Substitutions in a minibinder designed against a CoA-binding domain-containing protein

The target is a CoA-binding domain-containing protein.

Target sequence: MNFKLFLDKKNVIAVVGASDNREKYGNIIYRDLRSSNYKVFPVNPKVEIVEGDKCYYTLSEIPIKVSVVNTVVPPFVTEQIVKECKELGIDKVWMQPGSESEKAIAFCKENGIDVIYENCIMTQRRLLEAEQETKTC

Starting binder sequence: GEEEEEEEEFEKFKQRQRQFWKKQKKELRERAEELEMKAKERAEEGEEEEAEKEMMRLRRLLLYLKFFERPLAAAAGSGEADALARRRRRSQ

Modelled complex:
Amino acid sequence: MNFKLFLDKKNVIAVVGASDNREKYGNIIYRDLRSSNYKVFPVNPKVEIVEGDKCYYTLSEIPIKVSVVNTVVPPFVTEQIVKECKELGIDKVWMQPGSESEKAIAFCKENGIDVIYENCIMTQRRLLEAEQETKTC
Amino acid sequence: GEEEEEEEEFEKFKQRQRQFWKKQKKELRERAEELEMKAKERAEEGEEEEAEKEMMRLRRLLLYLKFFERPLAAAAGSGEADALARRRRRSQ
Repeated sequence: MNFKLFLDKKNVIAVVGASDNREKYGNIIYRDLRSSNYKVFPVNPKVEIVEGDKCYYTLSEIPIKVSVVNTVVPPFVTEQIVKECKELGIDKVWMQPGSESEKAIAFCKENGIDVIYENCIMTQRRLLEAEQETKTC
Repeated sequence: GEEEEEEEEFEKFKQRQRQFWKKQKKELRERAEELEMKAKERAEEGEEEEAEKEMMRLRRLLLYLKFFERPLAAAAGSGEADALARRRRRSQ
């Protein structure tokens, strides 16, 4: 899995399953990415505002091109989201632990969508940044 | 109906998140032990600036781990009670 490709600060990230409940991972991930200087958009059809930011009903409503979708939803929702990614030309999907399914992963691979699963975006970001710090003089 | 199946799927999703985080905490603790040993090695070699950098990384990691130390049983009388929620909806 190519974490560096997905975690490049040039990516525009949508968090699907973002939440206004600060105890849920959808909220925690959104806040973590936002505070880490990513361009990030929350997506949840049941929520209007996340951490003071407009929450979008769908990926297609986001006003700029999204390059990475991070799913924090049950697998059956992820299966719907990857189809939307294909339609919108989004080529990177990061399925949070528990959000993946074999169908969704296979769909991504069959359609040229780079996919990460069984890994947490918050953890891998910190590990990557720690690796980069040890390499710089 | 559909509402009950969706609730079951969300409950299974939460269960898998909890299982993942239990495993992840163990891995991060092992990483923290590595950083601590590395910091001690740097200090013994007289590399105090590098040892301090390793200690800073360790501290940040331990703070991240503390974030996950909240009780899993905070939802006591809930998530485990619906074990039958793991049905065919998973096979979609």

All structures and outcomes below are computed predictions, not laboratory measurements.

Step 1 applies Trp21→Phe + Arg57→Gln to the starting binder, which serves as the template, and is predicted to weaken binding. Phe21 keeps the tryptophan's contact with target Tyr25 and adds Cys120, but the shorter Gln57 lets go of target Thr134. The binder shifts: its Phe67 gains target Arg126, while its Tyr64 and Phe68 leave target Met122 and Tyr25, respectively. Either substitution could be responsible.

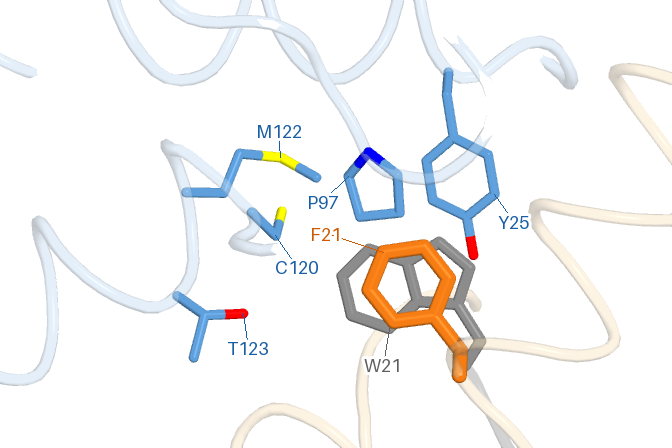
Binder Trp21→Phe near target Tyr25, Cys120 and Met122, with the old side chain gray, the new one orange and target residues blue. Dashes in these pictures mark polar contacts in a single prediction; the text follows the consensus of the predictions, so the two can differ.

In step 2, Gln17→Met is predicted to bind much more weakly. Gln17, in the binder's first helix, lies against target Tyr25, whereas the variant cannot be placed reliably. Methionine is similar in length but lacks the amide, so this site may prefer a polar tip.

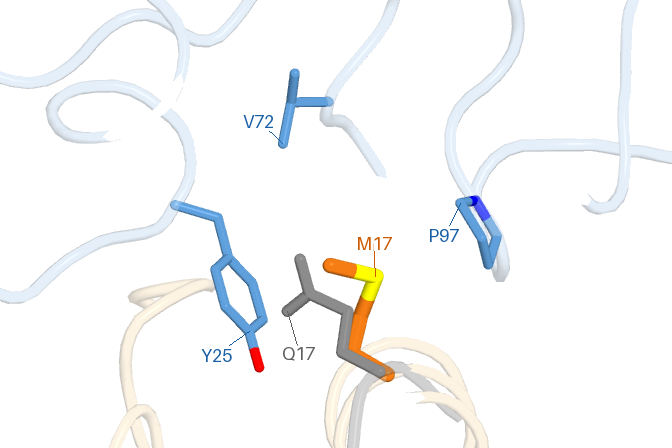
Binder Gln17→Met beside target Tyr25, Val72 and Pro97.

Step 3, Phe20→His, is also predicted to weaken binding greatly. Phe20 rests on target Pro97 and Cys120, and with histidine the complex becomes uncertain. A smaller, more polar ring is probably a poor match for these nonpolar loop residues.

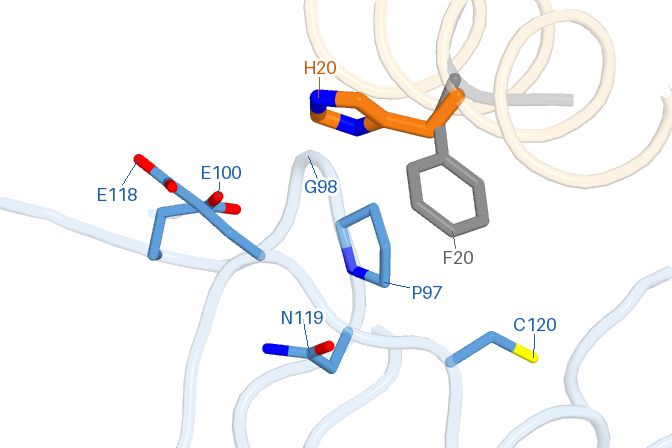
Binder Phe20→His with target Pro97, Glu118 and Cys120.

With Phe68→Tyr, step 4 is predicted to bind more weakly. Phe68, in the second helix, touches target Tyr25, but the variant has no dependable binding arrangement. The only addition is a hydroxyl, which suggests little tolerance for extra length or polarity here.

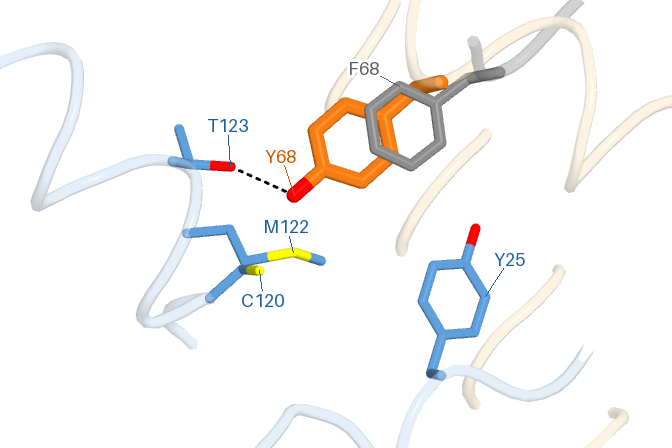
Binder Phe68→Tyr near target Tyr25, Met122 and Thr123.

Step 5 combines Phe20→Ile + Arg31→Tyr and is predicted to bind far more weakly. In the template, these binder residues meet target Pro97 and Cys120, and target Leu127, respectively. The variant's placement is unresolved. Branched isoleucine may be a poor substitute for a flat ring, although the pair does not isolate that effect.

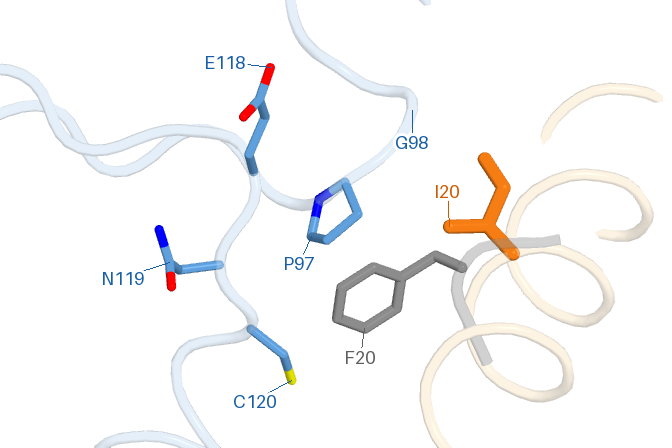
Binder Phe20→Ile with target Pro97, Gly98 and Cys120.

Phe68→Ile, in step 6, is predicted to strengthen binding. Ile68 only grazes target Tyr25, which the phenylalanine lay against, and binder Lys53 picks up target Cys137. The local contacts do not explain the gain. Given the tyrosine result, a smaller nonpolar side chain may simply let its neighbors settle better. This variant becomes the template.

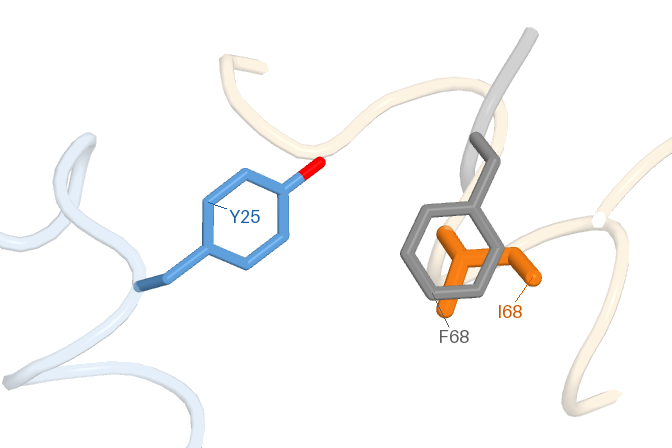
Binder Phe68→Ile beside target Tyr25.

In step 7, Glu49→Asp leaves predicted binding about the same. Glu49 brushes target Cys137, and the shorter aspartate has no persistent partner. Binder Arg31 also loses target Leu127. Neither contact appears to matter much, and the template is retained.

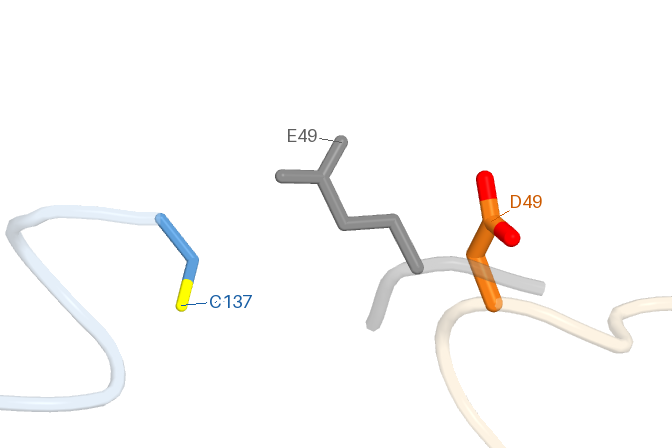
Binder Glu49→Asp near target Cys137.

Step 8, Phe13→Leu + Phe20→Met, is predicted to weaken binding sharply. Phe13 nestles among target Val72, Val73, Pro74, Gly98 and Ser99, while Phe20 covers neighboring Pro97 and Cys120. No reliable complex emerges for the variant. Both replacements are hydrophobic, so ring shape or size probably matters at one or both positions.

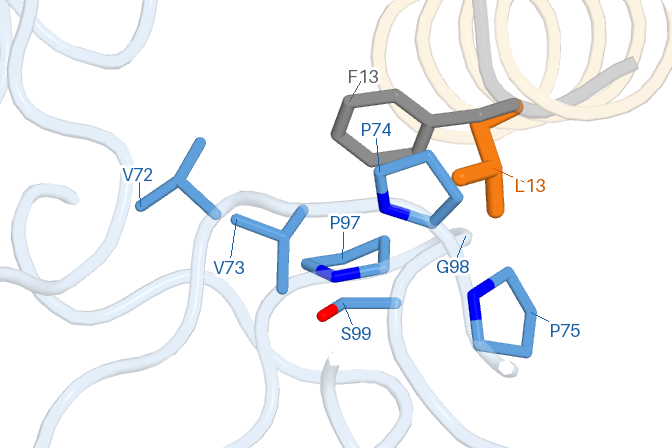
Binder Phe13→Leu, overlaid on the template's pose, with target Val72, Val73, Pro74 and Gly98.

Step 9 pairs Phe13→Met + Trp21→Phe and is predicted to bind much more weakly. Met13 keeps most of the ring's contacts but loses target Ser99. Trp21, which in this template spans target Tyr25, Cys120 and Met122, gives way to a ring that misses Met122. The binder moves, bringing its Glu9 to target Pro74 but separating its Arg31, Lys53 and Phe67 from target Leu127, Cys137 and Ile28, respectively. The smaller side chains may brace the first helix less well.

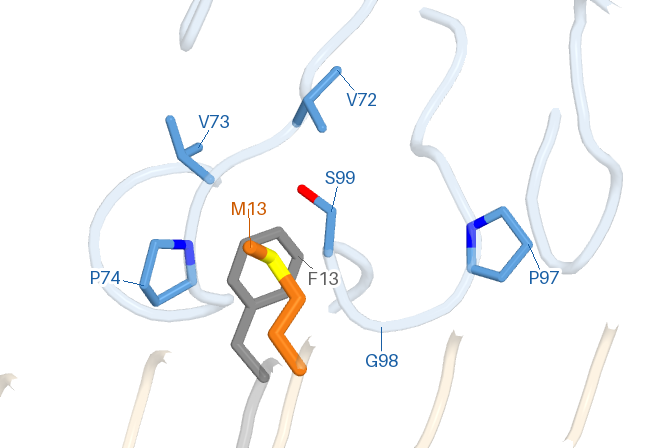
Binder Phe13→Met with target Val72, Pro74, Gly98 and Ser99.

In step 10, Phe13→Gly + Phe20→Leu is predicted to weaken binding severely. The variant has no well-defined position on the target. Glycine leaves nothing to fill the site around target Val72 to Pro74 and tends to destabilize helices, while leucine removes the ring over target Pro97. Their separate costs are unknown.

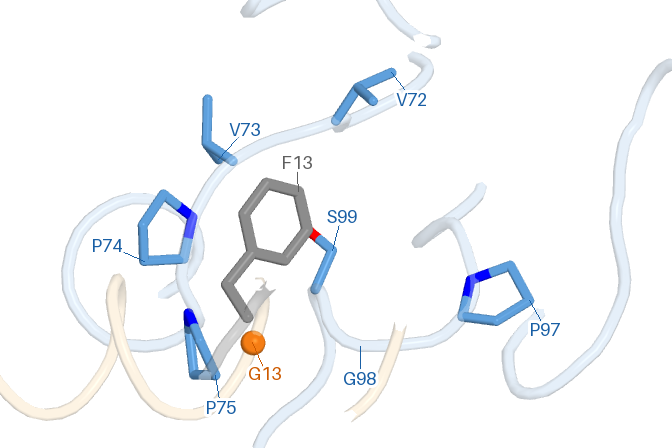
Binder Phe13→Gly, overlaid on the template's pose, with target Val72, Pro74, Gly98 and Ser99.

Trp21→Phe + Tyr64→Met, step 11, is predicted to bind far more weakly. Tyr64 lies against target Met122, Thr123 and Arg126 and hydrogen-bonds to both the backbone and side chain of Thr123. Met64 has no hydroxyl and touches only target Leu127, while Phe21 trades target Met122 for Pro97. As the binder shifts, its Gln24 loses its hydrogen bond and packing with Thr123, and its Phe20 moves from target Cys120 to Glu118. Binder Phe67 reaches Arg126, but binder Arg70 also approaches that like charge. The lost hold on Thr123 plausibly contributes, though neither substitution is tested alone.

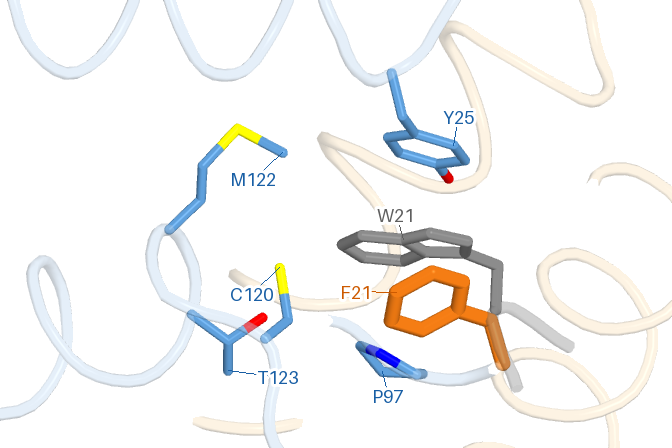
Binder Trp21→Phe with target Tyr25, Pro97, Cys120 and Met122.

Step 12, Phe13→Asn + Tyr64→Asn, is predicted to weaken binding greatly. The variant's arrangement on the target is uncertain. Short, polar asparagine probably cannot fill the site by target Val72 and Pro74 or match tyrosine's reach to target Thr123, and either shortfall could account for the result.

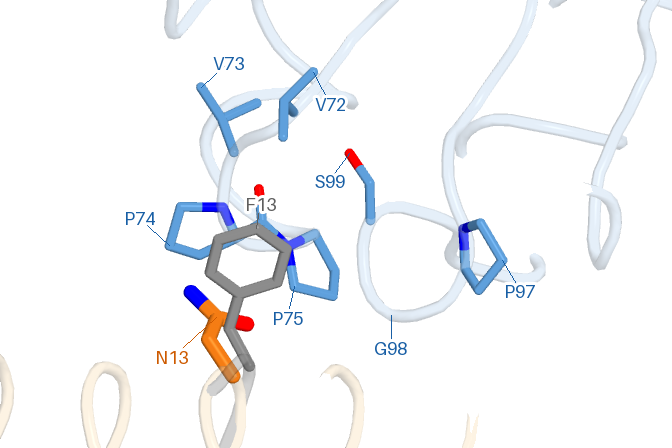
Binder Phe13→Asn, overlaid on the template's pose, with target Val72, Val73, Pro74 and Gly98.

Step 13 repeats Phe20→His, now alongside Ile68, and is again predicted to bind much more weakly. The contact with target Pro97 and Cys120 gives way to an unresolved complex, so histidine is disfavored in both backgrounds.

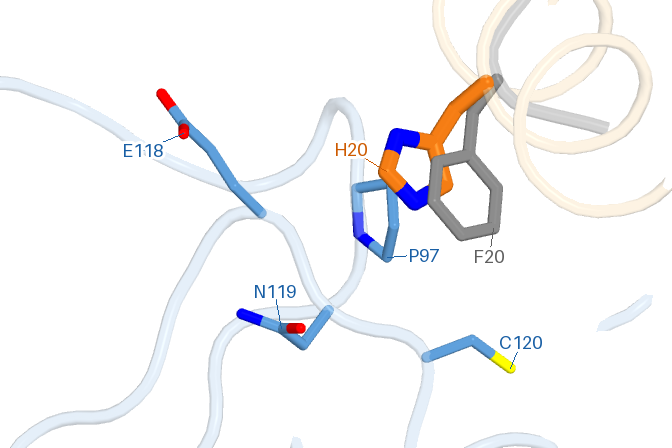
Binder Phe20→His with target Pro97, Glu118, Asn119 and Cys120.

With Phe20→Trp in step 14, predicted binding is essentially unchanged. Trp20 covers target Pro97 and Cys120 as phenylalanine does, consistent with a preference for a large, mostly nonpolar ring. Binder Ala74 gains target Glu23, while binder Gln24 loses its hydrogen bond and packing with target Thr123, and binder Arg31 leaves target Leu127. The template keeps Phe20.

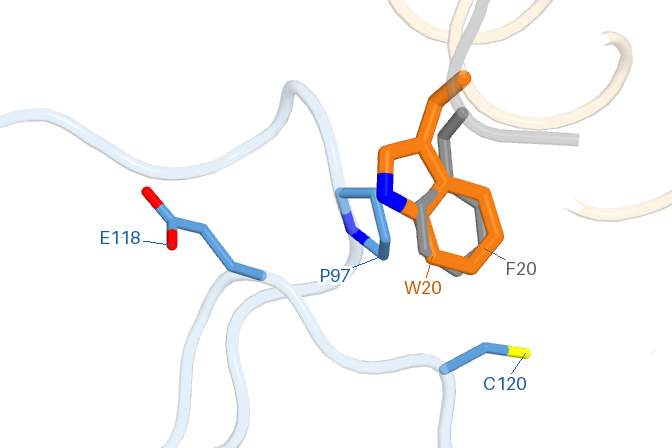
Binder Phe20→Trp with target Pro97, Glu118 and Cys120.

Step 15 makes Phe20→Val + Arg57→Glu and is predicted to weaken binding sharply. The variant cannot be positioned with any certainty. Valine is probably too small to span target Pro97 and Cys120. Glutamate reverses the charge of a residue that rests on target Ala130 and Thr134, close to acidic Glu133, so both changes may contribute.

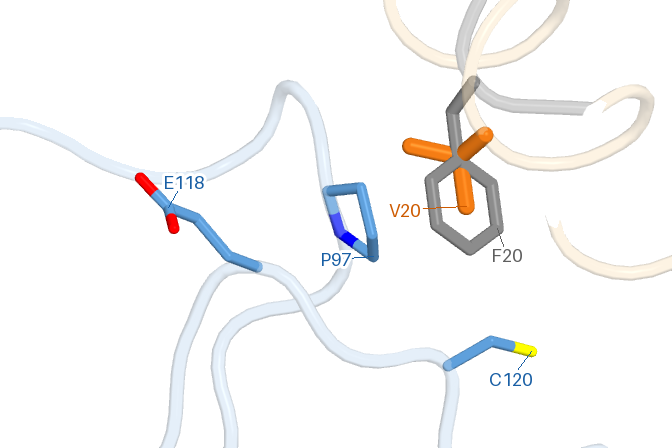
Binder Phe20→Val with target Pro97, Glu118 and Cys120.

In step 16, Glu9→Leu + Gln24→Asn is predicted to bind more weakly. Leu9 maintains the glutamate's contact with target Phe76. The shorter Asn24 only skims target Thr123 and loses the hydrogen bond, and binder Arg31 leaves target Leu127. Reduced reach at position 24 is a possible cause, but step 14 loses the same contacts without a net penalty.

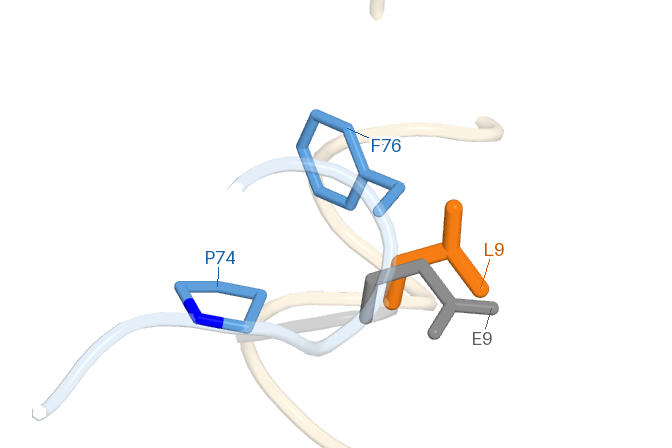
Binder Glu9→Leu beside target Pro74 and Phe76.

Step 17, Glu6→Asp + Arg31→Tyr, makes little difference to predicted binding. Asp6 still meets target Phe76, and Tyr31 touches target Leu127 more lightly than arginine does. The template stands. That Tyr31 is tolerated here points to Phe20→Ile as the likelier cause of the loss in step 5.

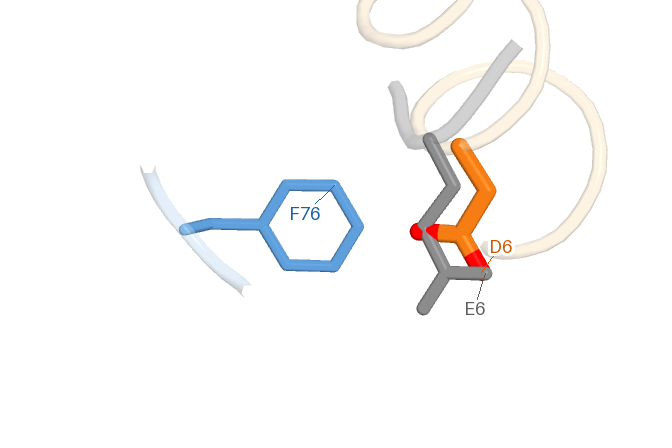
Binder Glu6→Asp beside target Phe76.

Pro71→Gln, in step 18, is predicted to bind more tightly. Pro71, in the second helix, touches target Tyr25 and Ile28. Glutamine gives up Tyr25, keeps Ile28 and forms a hydrogen bond to target Arg31. Binder Arg57 also gains a salt bridge with target Glu131, and binder Phe67 reaches target Met122. The gain may reflect both the new polar contacts and removal of a helix-disrupting proline. Gln71 enters the template.

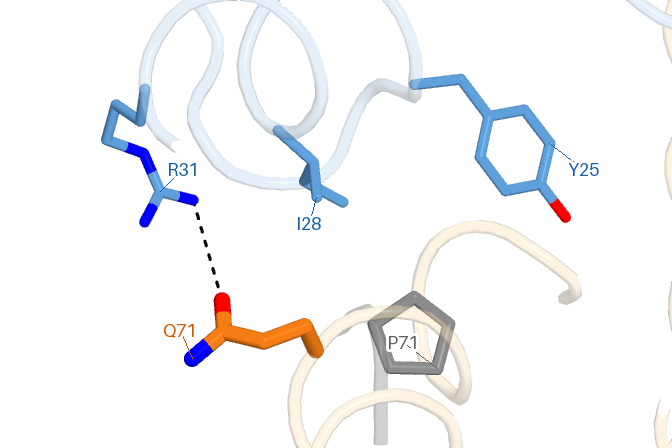
Binder Pro71→Gln with target Tyr25, Ile28 and Arg31.

Step 19 introduces Phe67→Tyr + Gln71→Glu and is predicted to strengthen binding. Phe67 lies against target Ile28 and Met122, whereas Tyr67 rests on target Arg126. Glu71 keeps target Ile28 and replaces the hydrogen bond to target Arg31 with a salt bridge. Charge pairing and an aromatic ring beside arginine are both plausible benefits, but their shares cannot be separated. Both substitutions are kept.

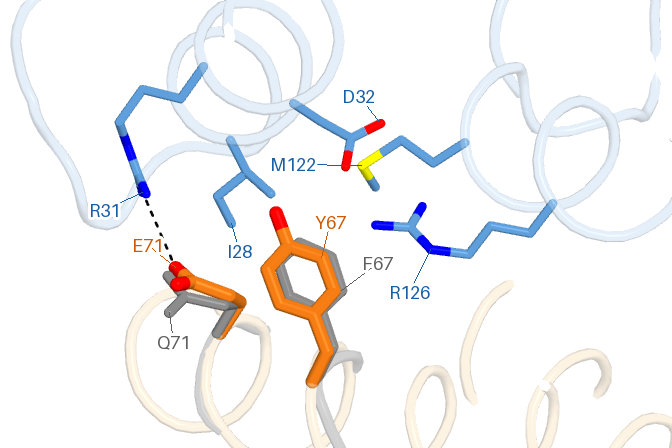
Binder Phe67→Tyr + Gln71→Glu with target Ile28, Arg31, Met122 and Arg126.

The step 19 design is the best overall, differing from the start by Phe67→Tyr + Phe68→Ile + Pro71→Glu. It is predicted to bind far more tightly than the starting binder, and its interface is modelled with confidence.

Final binder sequence: GEEEEEEEEFEKFKQRQRQFWKKQKKELRERAEELEMKAKERAEEGEEEEAEKEMMRLRRLLLYLKYIERELAAAAGSGEADALARRRRRSQ

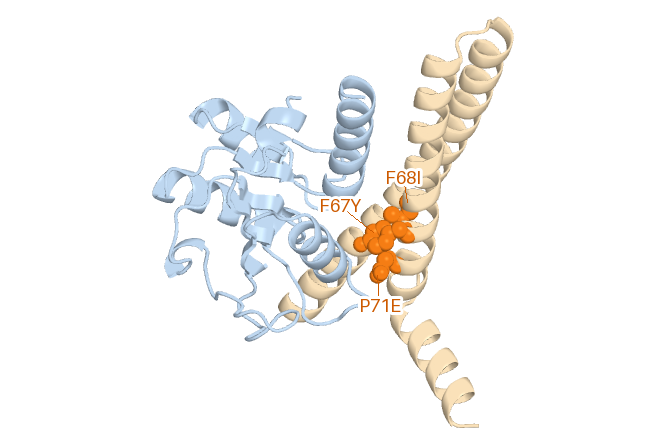
The final complex, with the target pale blue, the binder pale orange and side chains that differ from the start as orange spheres.

The predictions favor a first helix that presents large rings to the target's loops: Phe13 against Val72 to Pro74 and Gly98, phenylalanine or tryptophan at position 20 over Pro97 and Cys120, and Trp21 across Tyr25, Cys120 and Met122. They also favor keeping Gln17 beside target Tyr25, and Tyr64 and probably Gln24 as hydrogen-bonding partners for target Thr123. On the second helix, they prefer isoleucine to an aromatic residue at position 68, and a polar or acidic side chain at 71 that reaches target Arg31, with glutamate there accompanied by Tyr67 against target Arg126. In the final model, binder Arg57 and Arg60 add polar contacts with target Thr134 and Glu133, respectively, while positions 6, 31 and 49 appear tolerant of the changes tried.

The predictions argue against methionine at binder position 17, histidine at 20, tyrosine at 68 and proline at 71. They also disfavor smaller or nonaromatic replacements at 13, 20, 21 and 64, although that evidence comes mostly from paired substitutions.